The target was a polymerase nucleotidyl transferase domain-containing protein from Thermoprotei.

Target sequence: MGETTAEESWHRIVERVASKLAEALEVEAIIVFGSWARSGGGEWSDVDILVISDNVEDIDILERFKLTAEYRSLGADIFVYTFKELANMLEKGNPLAISALVEGVPVRNSERVKKLAEKAKKRYIRKRRVWIDLYRVKLDNST

Starting minibinder sequence: MVVYYSAEDALRAFRRIARALAALKRGPGPDRERLLRELLIYSFQRQYDLSEEEAERLAERAIRLFRQ

Predicted starting complex, target first:
């Protein structure tokens, strides 16, 4: 098993996901995040993968789950969003978007996603199990 | 007031939806499907701040979409 190292295993999952999704989508970015990214896979856990593709604009969330359902047998949870959706989720404080952009490991990236991640890192900090919105801390002190 | 977001709670809710949809695809039979429907309604309301009626419509669509 020349591919049994933990590092090679997760890269292989990501490569298979990217290859399969590229058959149906134009993939702009792929970001590995969540507990696996933080802990390095200490216990058996699913790999959380954010995929950015504008091709899903007309595909609602249920169809997106259907599109990615086969990857659960590989140990991967796939979250597919357009760039606009990701930016809106970040602005609204969605923890999936914050976690992926602040703590995630991009294995494929674009300039606009990179810039969005830079914005996210300036706005949100983790305190234990929650994210603190530094822009809202300022508003609380002013009003 | 500092705005707090529960990273683990949002990921957990999202995963409950994903796992319920996968369970529907496996053909659970009518009794288990009914339980999955209720779980989806609850989870959609929590995850997307939907009314019960909106979540019910989404759950019914999920059953049709994922039932083989």
């Amino acid at each position: 098993m020349g591919e049994t190292t933990a590092e090679e295993s997760w890269h292989r999952i990501v490569e298979r996901v990217a290859s399969k999704l590229a058959e149906a989508l134009e993939v702009e970015a792929i970001i590995v995040f969540g507990s696996w990214a933080r802990s390095g896979g200490g216990e058996w856990s699913d790999v959380d993968i954010l995929v950015i593709s504008d091709n899903v604009e007309d595909i609602d969330i249920l169809e997106r789950f259907k599109l990615t359902a086969e990857y659960r047998s590989l140990g991967a949870d796939i979250f597919v969003y357009t760039f606009k959706e990701l930016a809106n989720m970040l602005e609204k404080g969605n923890p999936l978007a914050i976690s992926a952009l602040v703590e995630g490991v991009p294995v494929r990236n674009s300039e606009r996603v990179k810039k969005l991640a830079e914005k996210a890192k300036k706005r949100y900090i983790r305190k234990r199990r929650v994210w603190i919105d530094l822009y809202r801390v300022k508003l609380d002190n002013s009003t | 007031m500092v705005v707090y977001y529960s990273a683990e709670d949002a990921l957990r809710a999202f995963r409950r939806i994903a796992r319920a949809l996968a369970a529907l695809k496996r053909g659970p039979g009518p009794d288990r499907e009914r339980l999955l429907r209720e779980l989806l309604i609850y989870s959609f309301q929590r995850q997307y701040d939907l009314s019960e009626e909106e979540a019910e419509r989404l759950a019914e669509r999920a059953i049709r979409l994922f039932r083989q």

All structures and binding effects described here were predicted by computation, not measured.

## Trial 1: Leu65

With binder Leu65 changed to Tyr, the predicted interaction with the target suffered, and the starting design remained the incumbent. Leu65, in helix 3, had rested against target Leu62 and Lys66. The variant could not be placed reliably, so a poor fit of the bulky ring was only a conjecture.

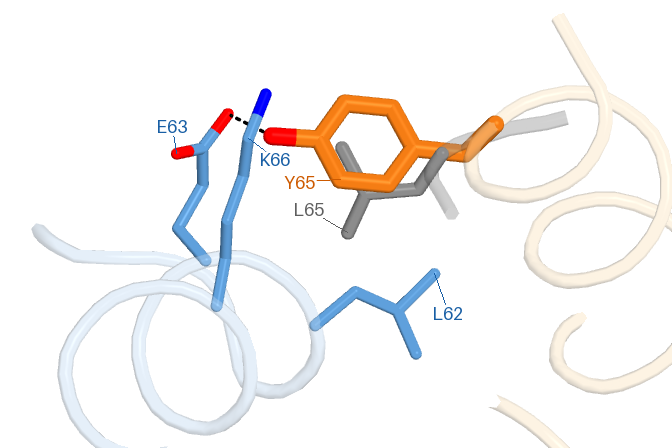
Leu65 to Tyr (old side chain gray, new orange), with target Leu62, Glu63 and Lys66 (blue). Each close-up shows one of several predicted models, with close polar atoms joined by dashes; some don't hold up in repeat predictions, and the text doesn't count them.

## Trial 2: Leu65

The Leu65 to Met variant's predicted affinity was higher than the incumbent's, and the change was kept. Met65 retained the contacts with target Leu62 and Lys66 and added Glu63, although binder Leu21 lost target Leu62. A flexible, unbranched chain may have followed this surface better than Leu or Tyr.

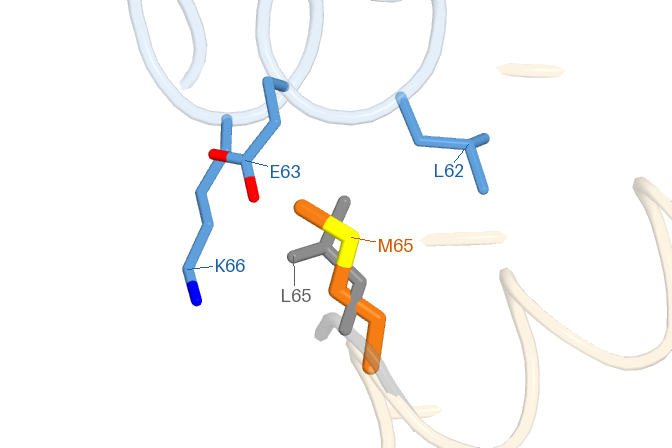
Leu65 to Met, with target Leu62, Glu63 and Lys66.

## Trial 3: Tyr4

Tyr4 to Lys, in the binder's N-terminal loop, produced modelled binding about equivalent to the incumbent's and was not adopted. The ring had lain against target Val130 and Ile132, whereas Lys only grazed Trp131. New packing between binder Tyr5 and target Trp131 may have compensated.

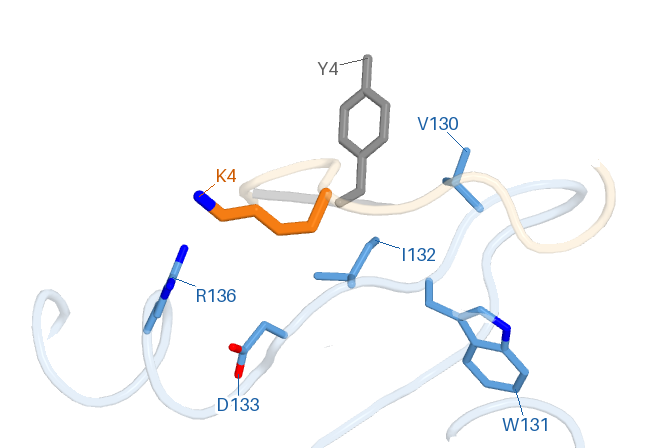
Tyr4 to Lys, with target Val130, Trp131 and Ile132.

## Trial 4: Phe14 and Arg61

Phe14 to Ser with Arg61 to His was expected to lower affinity, and the incumbent stood. Phe14, in helix 1, had contacted target Phe65 and Phe79; Arg61, in helix 3, had formed a salt bridge with target Asp60 and touched Leu62. The variant had no dependable pose, but losing either aromatic packing or the charge pair could have contributed.

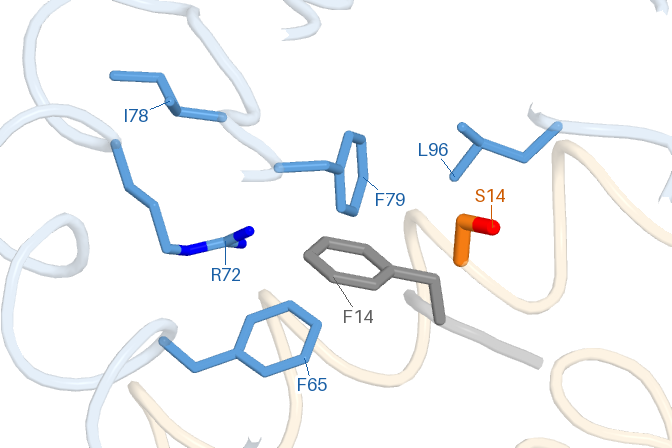
Phe14 to Ser, with target Phe65, Ile78 and Phe79.

## Trial 5: Leu11 and Phe14

When Leu11 to Ile and Phe14 to His were put into helix 1, predicted affinity rose, and both were carried forward. Ile11 stayed against target Phe33 and exchanged Phe79 for Asp48. His14 preserved packing with target Phe65 and Phe79 while adding a hydrogen bond to the Ile78 backbone, and binder Phe66 gained target Phe65. A polar ring plausibly suited this aromatic site with its accessible backbone, though neither change was tested alone here.

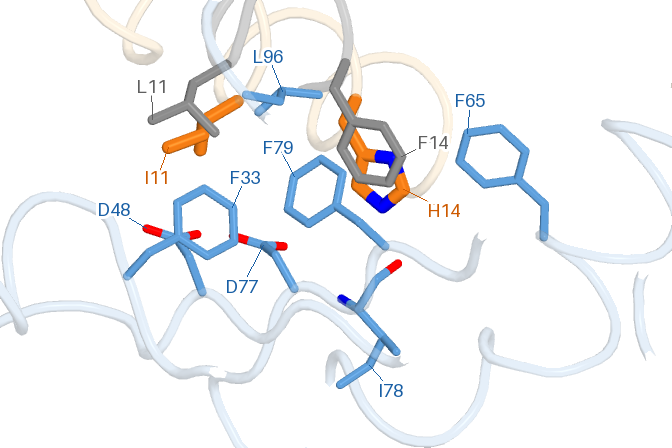
Leu11 to Ile and Phe14 to His, with target Phe33, Asp48, Phe65, Ile78 and Phe79.

## Trial 6: Val2 and Val3

With Val2 to Pro and Val3 to Pro in the N-terminal loop, the computed interaction was essentially unaffected, and neither was retained. Val2 had made a backbone hydrogen bond with target Asp133 and touched Arg136, while Val3 had met target Val130. Neither proline held a lasting contact, suggesting that those interactions contributed little.

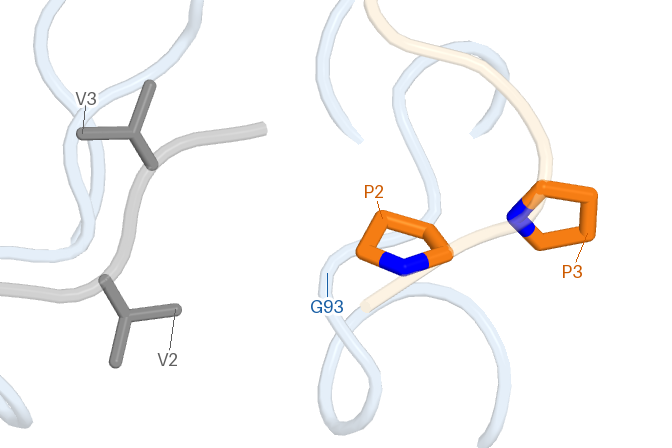
Val2 to Pro and Val3 to Pro, with target Gly93 and the old binder overlaid on the new pose.

## Trial 7: Met1 and Phe66

The variant combining Met1 to Tyr and Phe66 to Pro had far lower predicted affinity than the incumbent and was discarded. Where Met1 had only brushed the target, Tyr1 gained packing and a backbone hydrogen bond with target Lys138. Pro66, however, lost the ring's contacts with target Phe65 and Lys66, and binder Met65 lost target Glu63. Proline, lacking an amide hydrogen, may also have disturbed the end of helix 3.

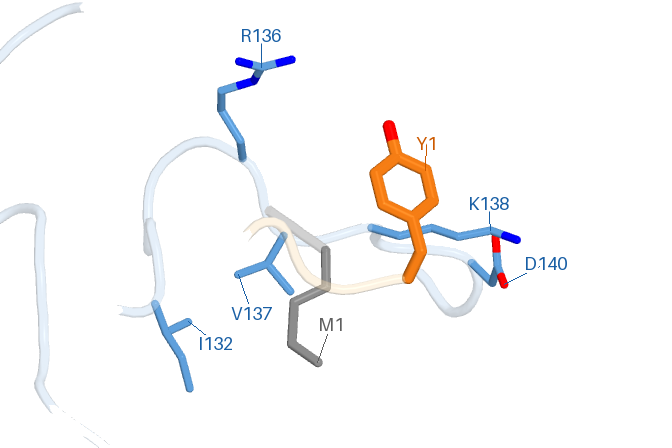
Met1 to Tyr, with target Val137, Lys138 and Asp140.

## Trial 8: Arg15

Arg15 to Phe, in helix 1, produced far looser predicted binding than the incumbent's and was rejected. Arg15 had formed salt bridges with target Asp46 and Asp77, despite lying near the like-charged Arg72. No trustworthy pose emerged, but a neutral ring was presumably a poor partner for this acidic patch.

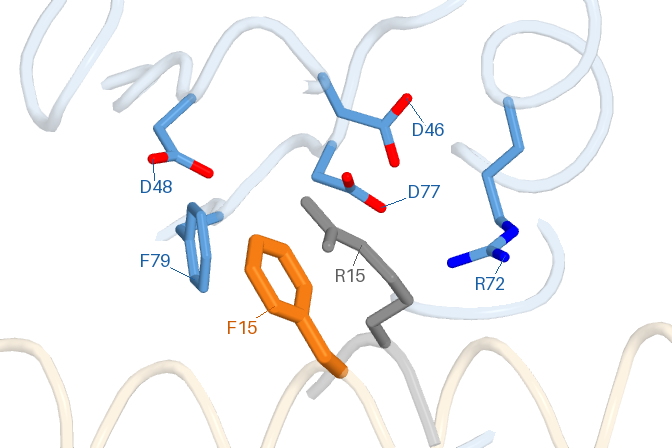
Arg15 to Phe, with target Asp46, Asp48, Arg72 and Asp77.

## Trial 9: Ala10 and Pro28

Ala10 to Lys with Pro28 to Ala was expected to raise affinity, and this variant became the incumbent. In helix 1, Ala10 had scarcely reached target Leu96, whereas the longer Lys lay along Asn94, Pro95 and Leu96. Binder Phe66 lost target Phe65. Loop position 28 made no stable contact in either form, so the added packing was the more visible explanation, although an indirect effect of Ala28 was not excluded.

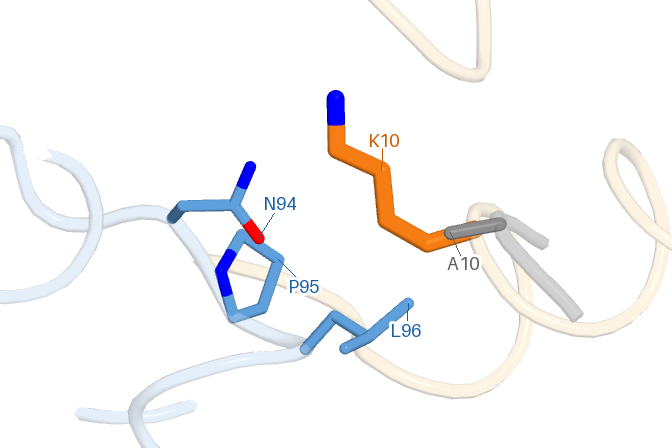
Ala10 to Lys, with target Asn94, Pro95 and Leu96.

## Trial 10: Tyr48 and Leu58

When Tyr48 to Trp (helix 2) and Leu58 to Glu (helix 3) were introduced, predicted affinity fell sharply, and the incumbent was retained. Trp48 kept target Ile61 and added Phe65, but Glu58 largely gave up target Leu62. Binder Lys10, Ile11 and Met65 each lost a contact, while the N-terminal loop gained some. Placing a carboxylate beside a hydrophobic side chain may have outweighed the gains.

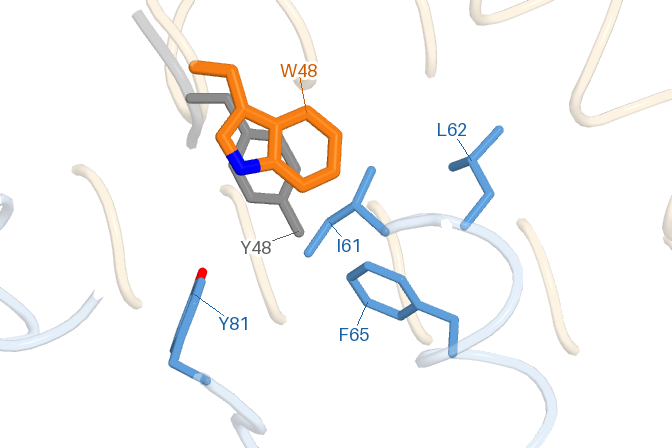
Tyr48 to Trp, with target Ile61, Leu62 and Phe65.

## Trial 11: His14 and Arg19

With His14 to Gln and Arg19 to Tyr in helix 1, the modelled interaction suffered, and both were dropped. Gln14 reproduced the histidine's packing and its bond to the target Ile78 backbone. Tyr19 removed a like charge near target Arg72 but found no steady partner, and binder Ala18 lost target Phe65. These contacts did not clearly explain the decline.

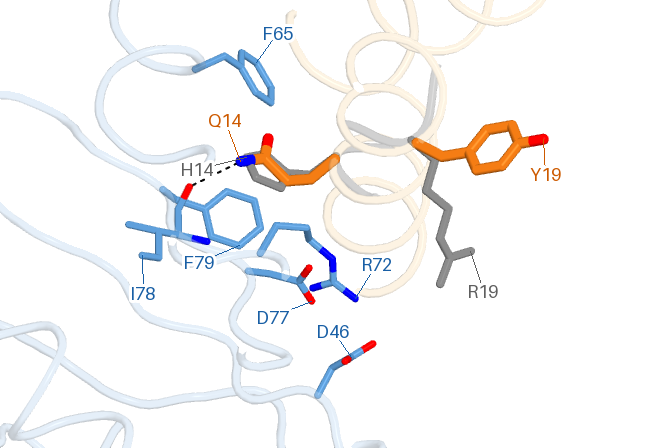
His14 to Gln and Arg19 to Tyr, with target Phe65, Arg72, Ile78 and Phe79.

## Trial 12: Val3

The Val3 to Pro variant's computed affinity was higher than the incumbent's, and the change was kept. Pro3 itself gave up contact with target Asp133. However, binder Tyr4 gained packing on target Pro95 and a hydrogen bond to the Trp131 backbone, and binder His14 bonded to target Asp77. Proline may have restrained the loop favorably, although no benefit had appeared alongside Pro2 in an earlier background.

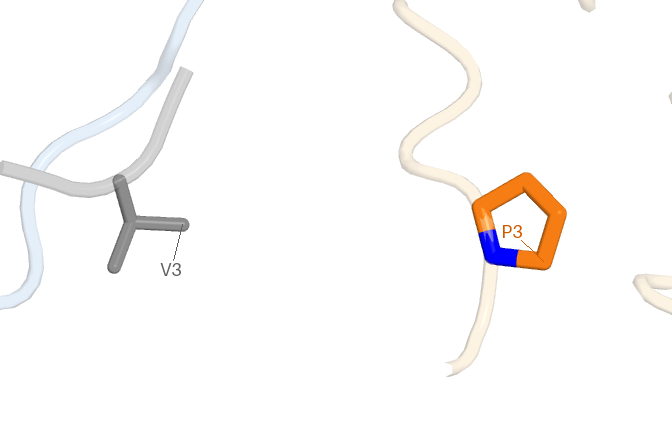
Val3 to Pro, with the old binder overlaid on the new pose and no target residue near enough to draw.

## Trial 13: Ile11

Ile11 to Leu, a reversion in helix 1, produced much looser predicted binding, and Ile stayed. Leu kept target Phe33 and Asp48 and added Phe79, yet the contacts just gained by binder Tyr4 and His14 disappeared. The branching of Ile may therefore have mattered for seating the helix.

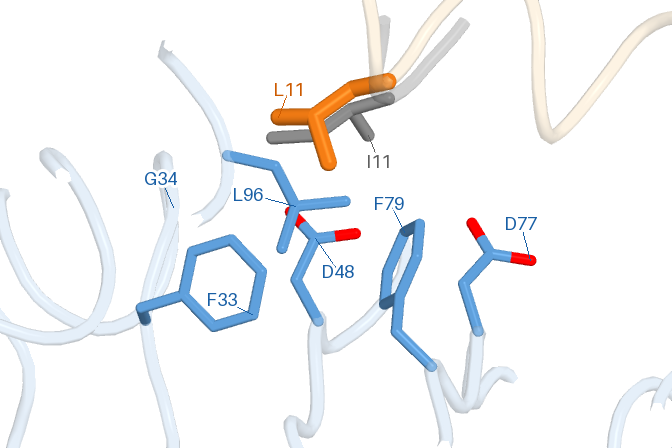
Ile11 to Leu, with target Phe33, Asp48 and Phe79.

## Trial 14: Arg15 and Ala18

Arg15 to Gln with Ala18 to Val, both in helix 1, was expected to lower affinity greatly and was rejected. Salt bridges to target Asp46, Asp48 and Asp77 gave way to a hydrogen bond and packing with Asp77 alone, and binder His14 lost its bond to that residue. Val18 kept target Phe65 and Arg72. Lost charge was a likely cause, consistent with trial 8, though Val may have contributed.

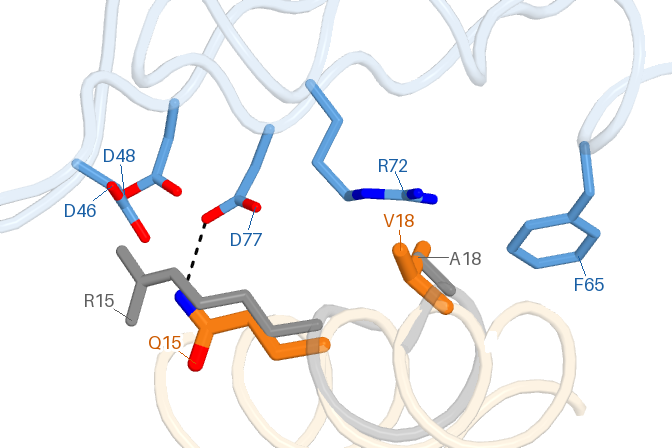
Arg15 to Gln and Ala18 to Val, with target Asp46, Asp48, Phe65, Arg72 and Asp77.

## Trial 15: Ala18

When Ala18 to Gln was put into the binder, predicted affinity fell, and Ala was retained. Both residues contacted target Phe65 and Arg72, and binder Leu58 gained target Ile61. The contacts left the result unexplained; limited room for a larger side chain was one possibility.

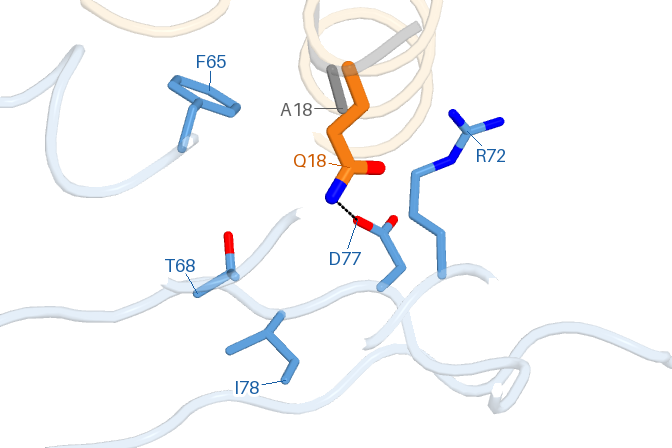
Ala18 to Gln, with target Phe65, Thr68 and Arg72.

## Trial 16: Lys10

With Lys10 changed to Asn, the predicted interaction suffered badly, and the incumbent stood. The shorter residue kept target Pro95 but lost Asn94 and Leu96. Binder Tyr4 and Ala7 also lost target Pro95, although binder Pro3 and Tyr5 gained contacts. As with Ala, the side chain probably lacked the reach to cover this patch.

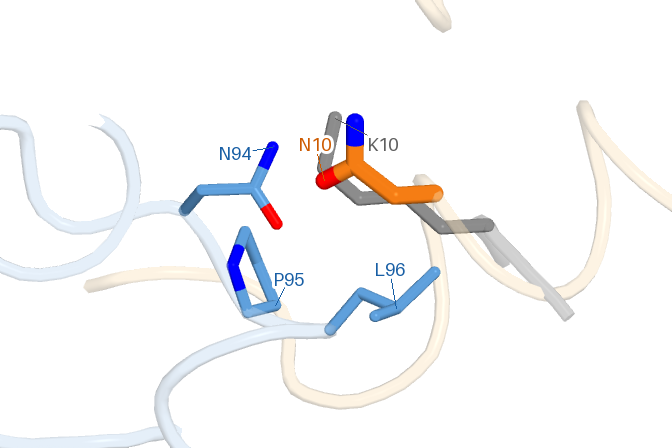
Lys10 to Asn, with target Asn94, Pro95 and Leu96.

## Trial 17: Tyr4 and Ala7

The variant combining Tyr4 to Phe and Ala7 to Gly had far lower modelled affinity than the incumbent and was set aside. Phe4 lay against target Val130 and Ile132, losing Pro95 and the hydrogen bonds to the Arg129 and Trp131 backbones. Gly7 only skimmed target Pro95, where Ala had packed. The missing hydroxyl, the missing methyl or a more flexible helix 1 could each have been responsible.

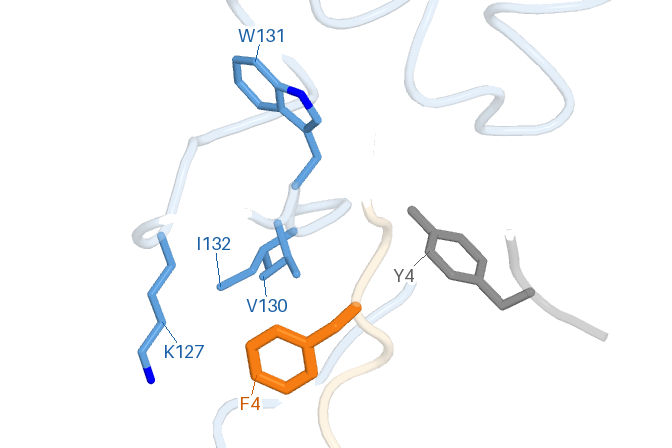
Tyr4 to Phe, with target Val130, Trp131 and Ile132 and the old binder overlaid on the new pose.

## Trial 18: Ala18 and Arg61

Ala18 to Leu with Arg61 to Asn produced far looser predicted binding than the incumbent's and was not adopted. Leu18 kept target Phe65 and Arg72, but Asn61 lost the salt bridge to target Asp60 and most contact with Leu62. Binder Tyr4 and His14 also lost hydrogen bonds. Lost charge and added bulk were both plausible causes.

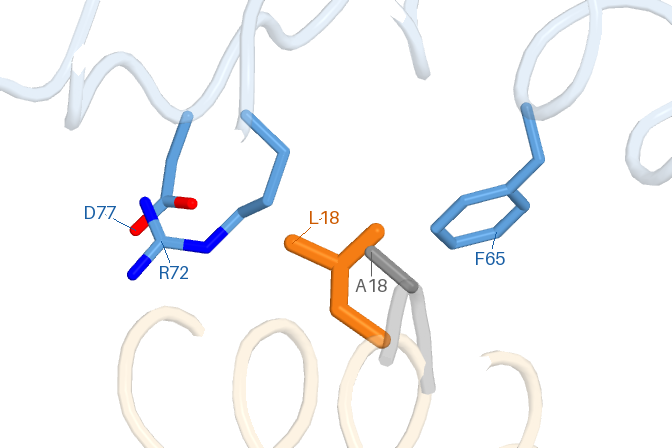
Ala18 to Leu, with target Phe65, Arg72 and Asp77.

## Final design

The best design, from trial 12, carried Val3 to Pro, Ala10 to Lys, Leu11 to Ile, Phe14 to His, Pro28 to Ala and Leu65 to Met. It was predicted to bind far better than the start, with a confidently modelled interface.

Final sequence: MVPYYSAEDKIRAHRRIARALAALKRGAGPDRERLLRELLIYSFQRQYDLSEEEAERLAERAIRMFRQ

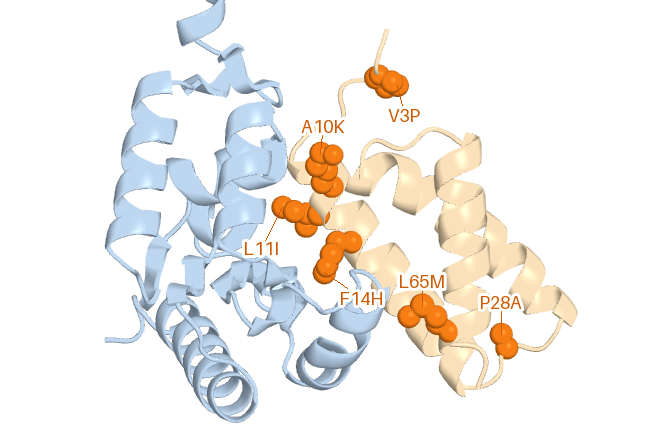
The final complex, with the target pale blue, the binder pale orange and side chains differing from the start as orange spheres.

In binder helix 1, the predictions favored a positive Arg15 facing target Asp46, Asp48 and Asp77, and a polar ring, His14, packed against target Phe65 and Phe79 while bonding to Asp77 and the Ile78 backbone. They also favored β-branched Ile11 on target Phe33, long Lys10 across target Asn94 to Leu96, and small Ala18 by target Phe65 and Arg72. Near the N terminus, they preferred Pro3 beside a hydrogen-bonding Tyr4, with Ala7 on target Pro95. In helix 3, Leu58, flexible Met65 and Phe66 gathered around target Leu62, while Arg61 paired with target Asp60.

The predictions disfavored a neutral residue at binder position 15, a shorter one at 10, a larger one at 18, Leu at 11 and Tyr at 65. Paired changes argued less directly against Gly7, Glu58, Pro66 and losing Arg61 or the Tyr4 hydroxyl. Added contacts alone did not ensure better predicted binding, particularly when the hydrogen bonds of binder Tyr4 and His14 were lost in exchange.